# Reading an antibody interface, one swap at a time

The target is phosphopantetheine adenylyltransferase from Porphyromonas: MRIAMYAGSFDPFTRGHADIVERGLNIFDKLIIAIGVNESKRPLFTPEQRLRQISNYYHENKDIEICIFDGLTVEFARQKNANFLLRGVRSSTDMEYERTLADLNKQIAGMETVLLPARQQLTHISSTVVRELLHFGADVSKFLPENFDLKSF

The starting binder is an antibody Fv: VH: EVQLVESGGGLVQPGRSLRLSCTASGFTFSVYKMSWVRQAPGKGLEWVAEIQIEEFGAHTEYAESVKGRFTISRDDSKSIVYLQMNSLRTEDTALYYCTRVDIDWDRKRDSQYSYLDVWGKGTTVTVSS VL: DIQMTQSPSSVSASVGDRVTITCRASQSIESILNWYQQKPGKAPKLLIYAASKLQSGVPSRFSGSGSGTDFTLTISSLQPEDFASYFCQQSYGYRMTFGGGTKVEME

Co-folded model of the target and the binder:
């Protein structure tokens, strides 16, 4: 059984994230979407709000589990019996960073990382852009998965 | 013209409860986070609690010293923020300020800079037997 | 919680002096640090946000610098109205915290 962990802040979850999840399900039998709280930095949405948003969107999908975690991603992946880490990359700069991290995680924990390039039409989408638009009261619907409800509190 | 006016302070015995109110005027209350900060006599400033706007679920955060005893809430229709203080202790004696939280966004660093840009004059809470 | 250590706790100075106040965070807070001025019997007033950005209406003799863990507030030429207490405050973490304050008093 091939289980991958897709870790991130997801503040909020975006169309870019959803694309990686859907493509990951063509490779792996199960995905764990792991919401990280190991950063002490203040988020826009609480970890529990993000859990509800993502769980509401994927509530009928038995191959997706959504969790909150604190600490090192590879340690949580081991605890959840994940065999792989899944990451998306949007640029060559992202690729260099992700290669370094993947090598470290392999060295430390024997954990393989699968990197999926973002689709070109989605490379401009990030949680950062969504948070900024929300701050100014702008419509963010085109940056979110179709029918994604940010207010699933 | 932006103004925050606190009320509801007073003298109470330990173990009792008190509710503070803060009436806001001169700005669109519903788009600002709100906060309470206190200052014990002759001491520094201590952040107490904050509440998010209703648009983002009105979630709350508390200082460890008050968590479980104090509750911050807001009523956007009246432009009021409340602080319900239960199980009061002598160390809760302070001048309680209502504050408005504003945000500046640094796009390059993906950073929110939150700051307390408007302060009321405060309301005094004295907890004494 | 992120601890903010402010120094000195007090400074005696004369009008025209350059006054420097420091603030150290127990962990990196990037540049998410604010400075407030409080005069006796008054509410605090925001001076600087984001470590170095002057709030509207604040005189240019006030400046802030630093990032990471070490921050400085500087008053380039002290004026009579600047005798007050000054507080740093971080808003990087889930819970805001203040430094202990620095009292600037007339020599």
């Amino acid at each position: 059984m091939r289980i991958a962990m897709y870790a991130g802040s997801f503040d909020p979850f975006t169309r870019g994230h959803a694309d990686i999840v859907e493509r990951g399900l063509n490779i792996f039998d199960k995905l764990i979407i792991a919401i990280g709280v190991n950063e002490s930095k203040r988020p826009l949405f609480t970890p529990e709000q993000r859990l509800r948003q993502i769980s509401n969107y994927y509530h009928e999908n038995k191959d997706i589990e959504i969790c909150i975690f604190d600490g090192l991603t590879v340690e949580f992946a081991r605890q959840k019996n994940a065999n792989f880490l899944l990451r998306g990359v949007r640029s060559s700069t992202d690729m260099e960073y992700e290669r370094t991290l993947a090598d470290l995680n392999k060295q430390i924990a024997g954990m393989e990382t699968v990197l999926l390039p973002a689709r070109q039409q989605l490379t401009h989408i990030s949680s950062t852009v969504v948070r900024e638009l929300l701050h100014f009261g702008a419509d963010v619907s085109k940056f979110l998965p179709e029918n994604f409800d940010l207010k699933s509190f | 013209e932006v103004q925050l006016v606190e009320s509801g302070g007073g003298l109470v015995q330990p173990g009792r409860s008190l509710r503070l109110s803060c009436t806001a005027s001169g700005f669109t209350f519903s788009v600002y986070k709100m906060s309470w900060v206190r200052q014990a006599p002759g001491k520094g400033l201590e952040w107490v609690a904050e509440i998010q706007i209703e648009e983002f679920g009105a979630h709350t955060e508390y200082a460890e010293s008050v968590k479980g005893r104090f509750t911050i809430s807001r009523d956007d229709s009246k432009s009021i923020v409340y602080l319900q203080m239960n199980s009061l202790r002598t160390e809760d004696t302070a001048l309680y300020y209502c504050t408005r939280v504003d945000i500046d966004w640094d796009r390059k660093r993906d950073s929110q800079y939150s700051y307390l840009d408007v302060w009321g004059k405060g309301t005094t809470v004295t907890v004494s037997s | 919680d992120i601890q903010m250590t402010q120094s000195p706790s007090s400074v005696s100075a004369s009008v025209g002096d350059r006054v420097t106040i420091t603030c150290r965070a127990s962990q990196s807070i990037e540049s998410i640090l604010n400075w407030y001025q409080q005069k006796p019997g008054k509410a605090p007033k925001l001076l600087i946000y984001a470590a170095s950005k002057l709030q509207s209406g604040v005189p240019s003799r006030f400046s802030g610098s630093g990032s990471g863990t070490d921050f400085t507030l500087t008053i380039s030429s002290l004026q009579p109205e600047d005798f007050a207490s000054y507080f740093c405050q971080q808003s990087y973490g889930y819970r805001m915290t203040f430094g202990g304050g620095t009292k600037v008093e007339m020599e």

Binder residues carry H: for the heavy chain or L: for the light chain, and target residues have no prefix. Numbering runs sequentially along each chain, with no antibody scheme applied.

The site includes a loop from Lys41 to Thr46, which begins with two positive side chains and continues through hydrophobic Leu44 and Phe45. Helices contribute Gln49 and a surface running from Thr128 to Phe136. Nothing here is measured in a lab: structures and outcomes alike are computed predictions.

## 1. H:V31R

Q: Suppose we can only afford mutants that improve binding. Does H:V31R qualify?

A: It does; predicted binding goes up. In CDR-H1, H:Val31 has no lasting contact with the target, whereas arginine hydrogen-bonds to the backbone of His135. Its length and hydrogen-bond donors probably supply what valine lacks. Elsewhere, H:Trp105 gains packing against Thr128, and H:Arg107 loses its packing against Glu132. We keep this swap.

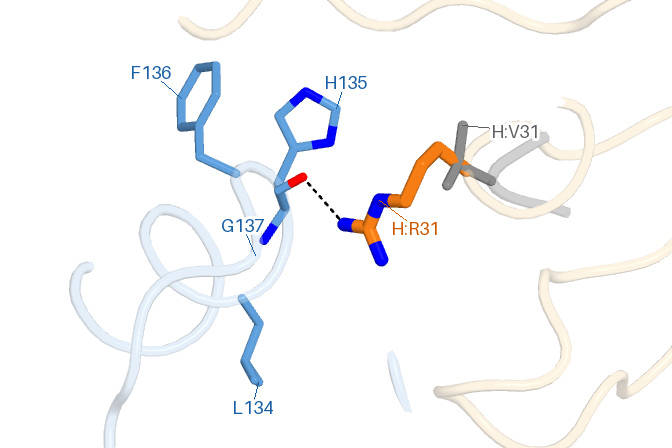
H:V31R near Leu134, His135 and Phe136, with the old side chain gray, the new one orange and target residues blue. In every panel, a dashed line is a polar contact in that particular model; the text goes by what most predictions agree on, which may be fewer bonds.

## 2. L:E30Y

Q: Relative to the best design so far, is the L:E30Y mutant a tighter or a looser binder?

A: Far looser, by prediction. L:Glu30 in CDR-L1 forms a salt bridge with Lys41, and with tyrosine there the binder cannot be placed reliably. The likely cause is that a neutral ring cannot replace the charge pairing. Glutamate stays.

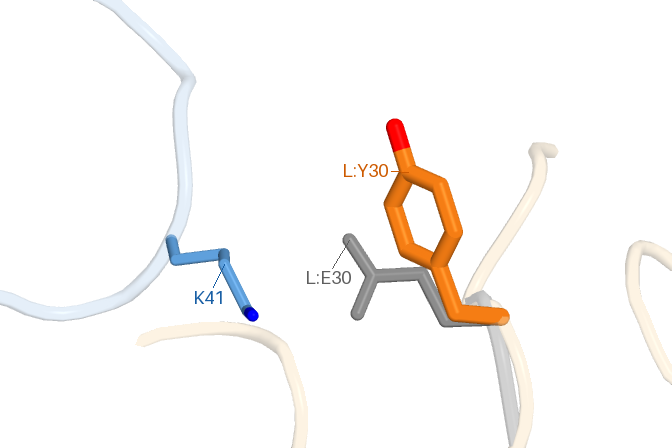
L:E30Y beside Lys41, with the mutant laid onto the earlier design's pose.

## 3. H:G57K

Q: Does H:G57K make the antibody less effective at binding?

A: Yes, it is predicted to be much less effective. H:Gly57 in CDR-H2 just grazes Gln49 and Phe153, and the lysine mutant has no dependable binding position. There may be too little room for a long side chain, or the loop may need glycine's backbone freedom. We keep glycine.

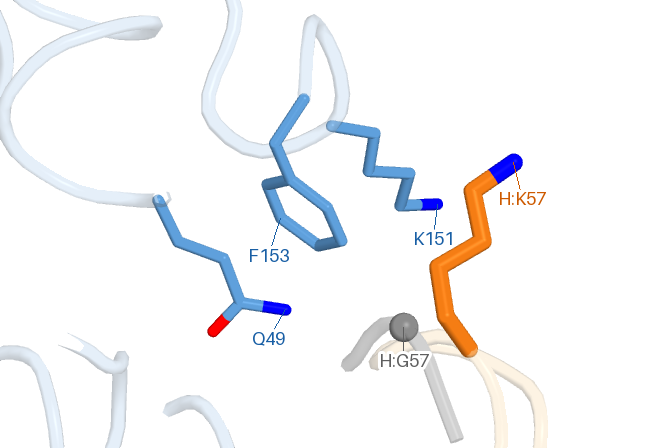
H:G57K with Gln49, Lys151 and Phe153.

## 4. H:F56I

Q: Would you expect H:F56I to loosen the binder's hold?

A: The modelled hold is about the same. H:Phe56 in CDR-H2 rests against Leu44, Phe45 and Leu134 and makes a backbone hydrogen bond to Gln49. Isoleucine preserves all of this, suggesting that the patch needs hydrophobic bulk but no particular ring. New hydrogen bonds from H:His59 to the Leu44 backbone and H:Trp105 to Glu132 bring no clear gain, so phenylalanine stays.

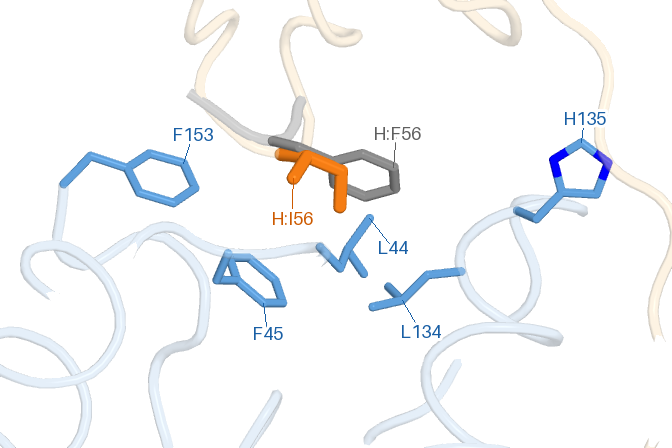
H:F56I with Leu44, Phe45 and Leu134.

## 5. H:I103Y

Q: If we swap in H:I103Y, does the binder hold on any differently?

A: Not really; predicted binding is much as before. H:Ile103 in CDR-H3 leans on His135. Tyrosine does too, and adds a hydrogen bond to it, which may only repay the cost of taking polar groups out of water. The swap is left behind.

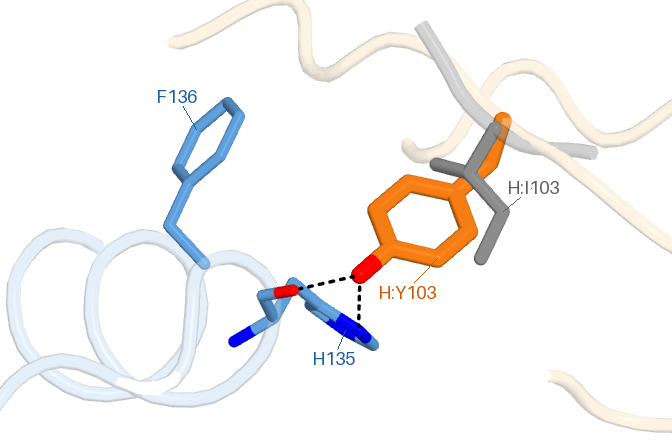
H:I103Y beside His135 and Phe136.

## 6. H:R109S

Q: Does H:R109S leave binding unchanged?

A: Yes, computed binding is essentially unchanged. Neither arginine nor serine at this CDR-H3 position keeps in touch with the target, which probably explains the tolerance. H:Ile103 gains a backbone hydrogen bond to His135 without evident benefit, and we retain arginine.

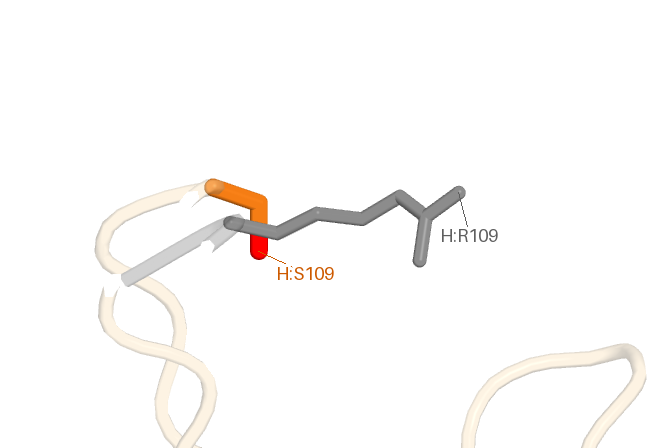
H:R109S, with no target residue close enough to draw.

## 7. H:G57Y

Q: If only improvements earn a place, does H:G57Y earn one?

A: It doesn't; predicted binding falls sharply. Where glycine brushes Gln49 and Phe153, tyrosine leaves the complex without a trustworthy arrangement. Since lysine fares similarly, size or loop geometry is a likelier problem than charge. Glycine remains.

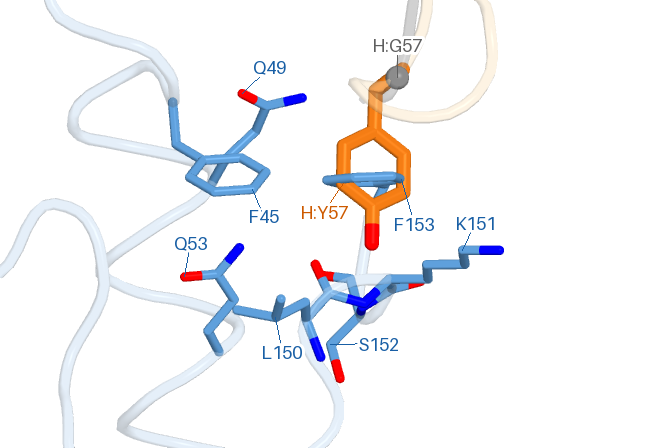
H:G57Y laid onto the earlier design's pose, near Phe45, Gln49, Lys151 and Phe153.

## 8. H:E55Q

Q: Is the H:E55Q mutant tighter or looser than the best design so far?

A: Looser, in the prediction. H:Glu55 in CDR-H2 only skims Lys151 and Phe153, and glutamine skims these plus Leu134, while H:His59 gains a hydrogen bond to the Leu44 backbone. These contacts do not explain the drop, although lost attraction to positive Lys151 might. We keep the charge.

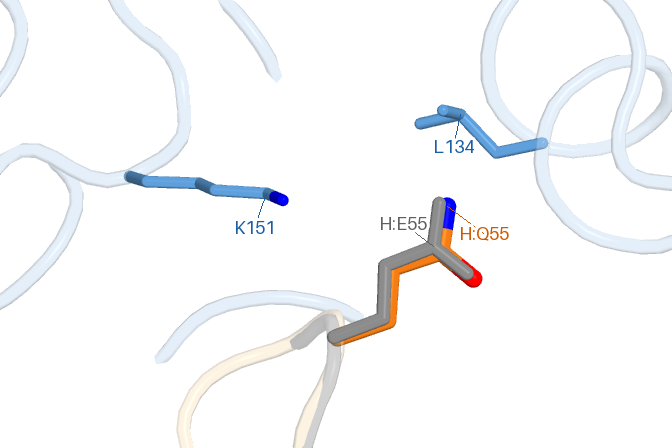
H:E55Q with Leu134 and Lys151.

## 9. L:Y92W

Q: Does L:Y92W render the binder less effective?

A: No, it is predicted to bind about equally well. L:Tyr92 in CDR-L3 lies against Lys41. Tryptophan covers Ser40 as well and makes a backbone-to-backbone hydrogen bond with Arg42. L:Gly93 gains a similar bond with Ser40, and H:His59 meets Gln49. Either ring seems sufficient despite these additions, and tyrosine stays.

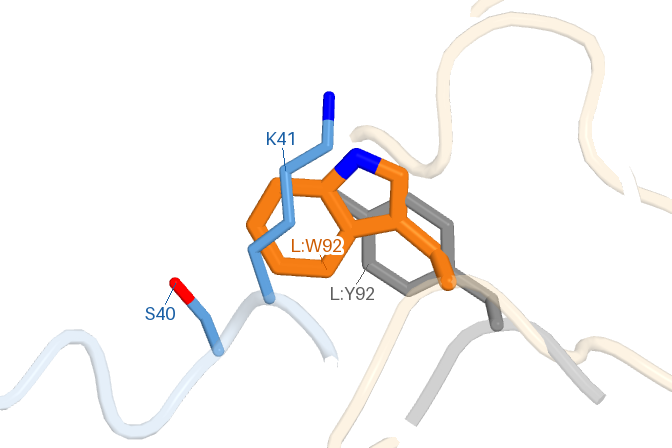
L:Y92W beside Ser40 and Lys41.

## 10. L:G93E

Q: Would you expect L:G93E to weaken the grip on the target?

A: It tightens the modelled grip. L:Gly93 in CDR-L3 hardly reaches Arg42, whereas glutamate makes a backbone hydrogen bond to it. H:Gln52 and H:Gln112 also gain hydrogen bonds to the backbones of Leu44 and Arg42, respectively. H:Trp105 shifts its packing from Thr128 to His135, where H:Ile103 loses its own.

No salt bridge from the new glutamate appears, so the benefit may come from better seating against the target loop and general attraction to its positive charge. We carry this swap forward with H:V31R.

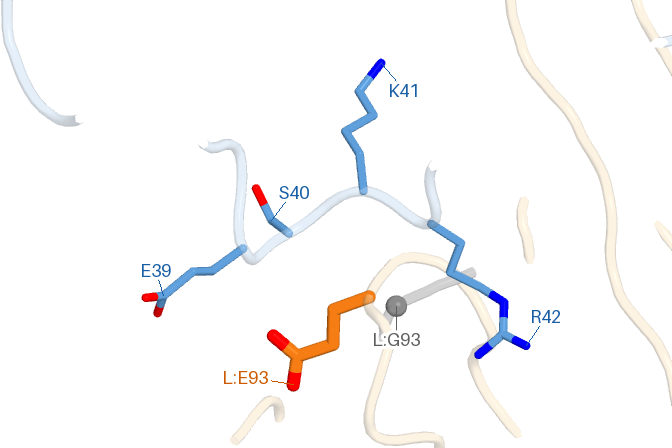
L:G93E with Glu39, Ser40, Lys41 and Arg42.

## 11. H:D110H

Q: With H:D110H swapped in, is the hold any different?

A: Yes, the predicted hold is far weaker. H:Asp110 in CDR-H3 hydrogen-bonds to Thr128, and the histidine mutant finds no convincing fit. With Arg90 and Arg131 nearby, a compact acid plausibly suits this spot better than a larger, mostly neutral ring. Aspartate stays.

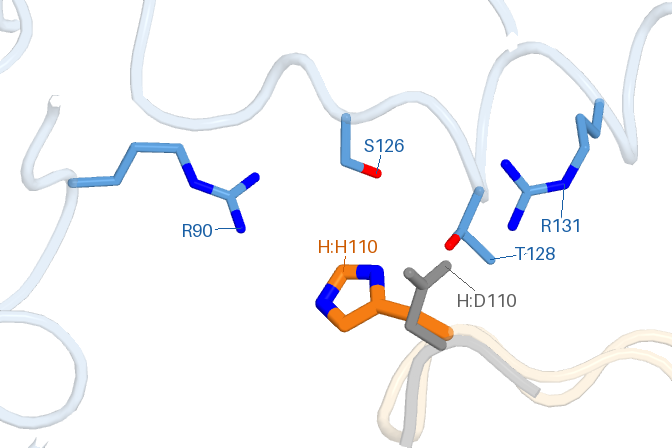
H:D110H laid onto the earlier design's pose, with Arg90, Ser126, Thr128 and Arg131.

## 12. L:Y92T

Q: Does binding stay the same with L:Y92T?

A: No, computed binding goes down. In the best design so far, L:Tyr92 covers Ser40 and Lys41. Threonine gives up that packing and makes a backbone-to-backbone hydrogen bond with Arg42, while H:Gln52 and H:Gln112 lose their bonds to the target's backbone. Since tryptophan is tolerated, a broad side chain seems to matter. We keep tyrosine.

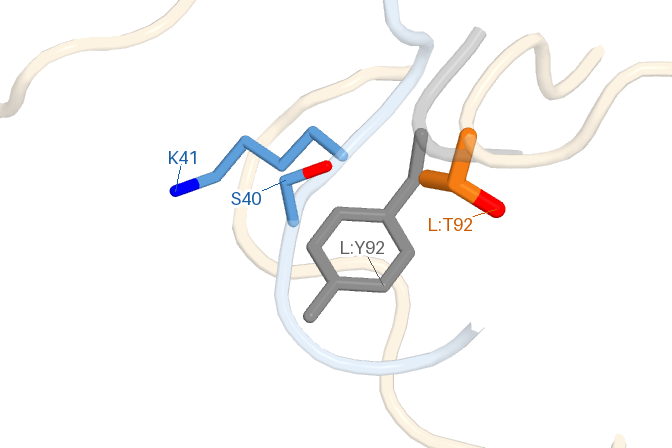
L:Y92T beside Ser40 and Lys41.

## 13. H:E50D

Q: Our budget still covers only better binders. Does H:E50D qualify?

A: It doesn't; predicted binding drops steeply. H:Glu50 in CDR-H2 forms a salt bridge with Arg42, and with aspartate the binder's placement becomes uncertain. The charge is the same but the side chain is one carbon shorter, so reach is probably decisive. Glutamate remains.

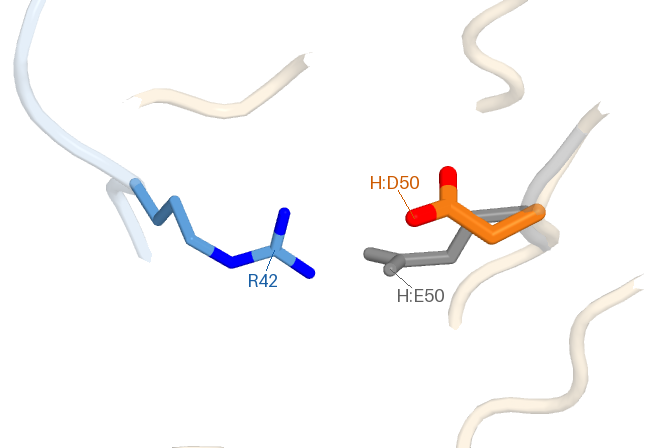
H:E50D near Arg42, laid onto the earlier design's pose.

## 14. L:I32D

Q: Against the best design so far, does L:I32D give a tighter or a looser binder?

A: Tighter, as modelled. Neither isoleucine nor aspartate at this CDR-L1 position makes a persistent target contact, so direct contacts cannot explain the gain. L:Tyr94 does pick up packing against Arg42, and extra negative charge near Lys41 may help from a distance. This swap joins H:V31R and L:G93E.

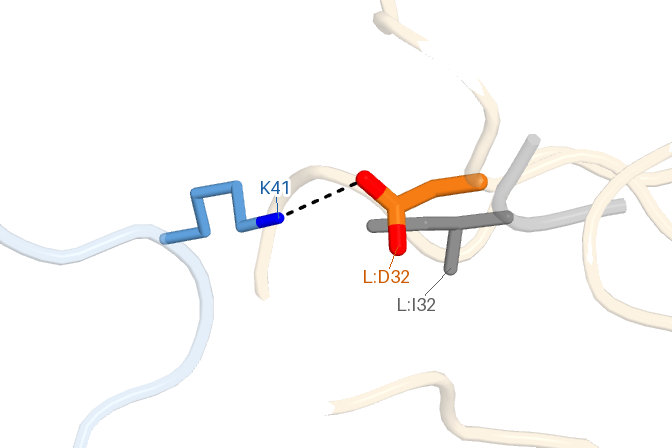
L:I32D with Lys41.

## 15. H:G57Y

Q: With L:G93E and L:I32D now in place, does H:G57Y make the binder less effective?

A: Yes, predicted binding is weaker, though the loss is smaller than before. Tyrosine packs against Phe153, which glycine only grazes. However, H:Gln52 loses its hydrogen bond to the Leu44 backbone, H:Glu55 its packing against Lys151, and H:Phe56 its backbone bond to Gln49. The ring appears to fit only by disturbing the rest of CDR-H2. Glycine stays.

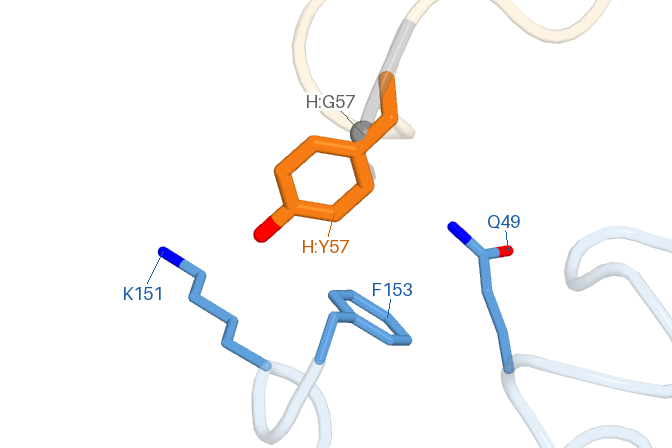
H:G57Y with Gln49, Lys151 and Phe153.

## What the target wants

The best design overall combines H:V31R, L:G93E and L:I32D, and is predicted to bind far better than the start, with a confidently modelled interface.

Its sequence is: VH: EVQLVESGGGLVQPGRSLRLSCTASGFTFSRYKMSWVRQAPGKGLEWVAEIQIEEFGAHTEYAESVKGRFTISRDDSKSIVYLQMNSLRTEDTALYYCTRVDIDWDRKRDSQYSYLDVWGKGTTVTVSS VL: DIQMTQSPSSVSASVGDRVTITCRASQSIESDLNWYQQKPGKAPKLLIYAASKLQSGVPSRFSGSGSGTDFTLTISSLQPEDFASYFCQQSYEYRMTFGGGTKVEME

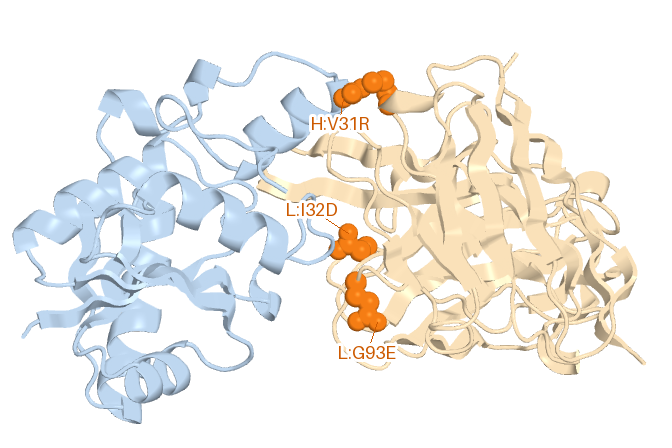
The whole final complex, with the target pale blue, the binder pale orange and side chains that differ from the start as orange spheres.

The predictions favor acids facing the target's positive residues: L:Glu30 at Lys41, H:Glu55 at Lys151, and H:Glu50, with its full reach, at Arg42. They also favor a small acid at H:Asp110, bonding to Ser126 and Thr128, and further acids at L:Asp32 and L:Glu93 near the positive loop. A long hydrogen-bond donor, H:Arg31, suits the backbone of Leu134 and His135.

For packing, they favor a hydrophobic side chain at H:56, where phenylalanine and isoleucine both serve, and an aromatic ring at L:92 against Lys41. H:Trp105 spans the helix from Thr128 to His135, though no swap tests it. H:103 and H:109 tolerate the swaps tried, without gain.

The predictions argue against neutralizing the acids at L:30, H:55 or H:110, shortening H:Glu50, shrinking L:Tyr92, or putting a large side chain in place of H:Gly57.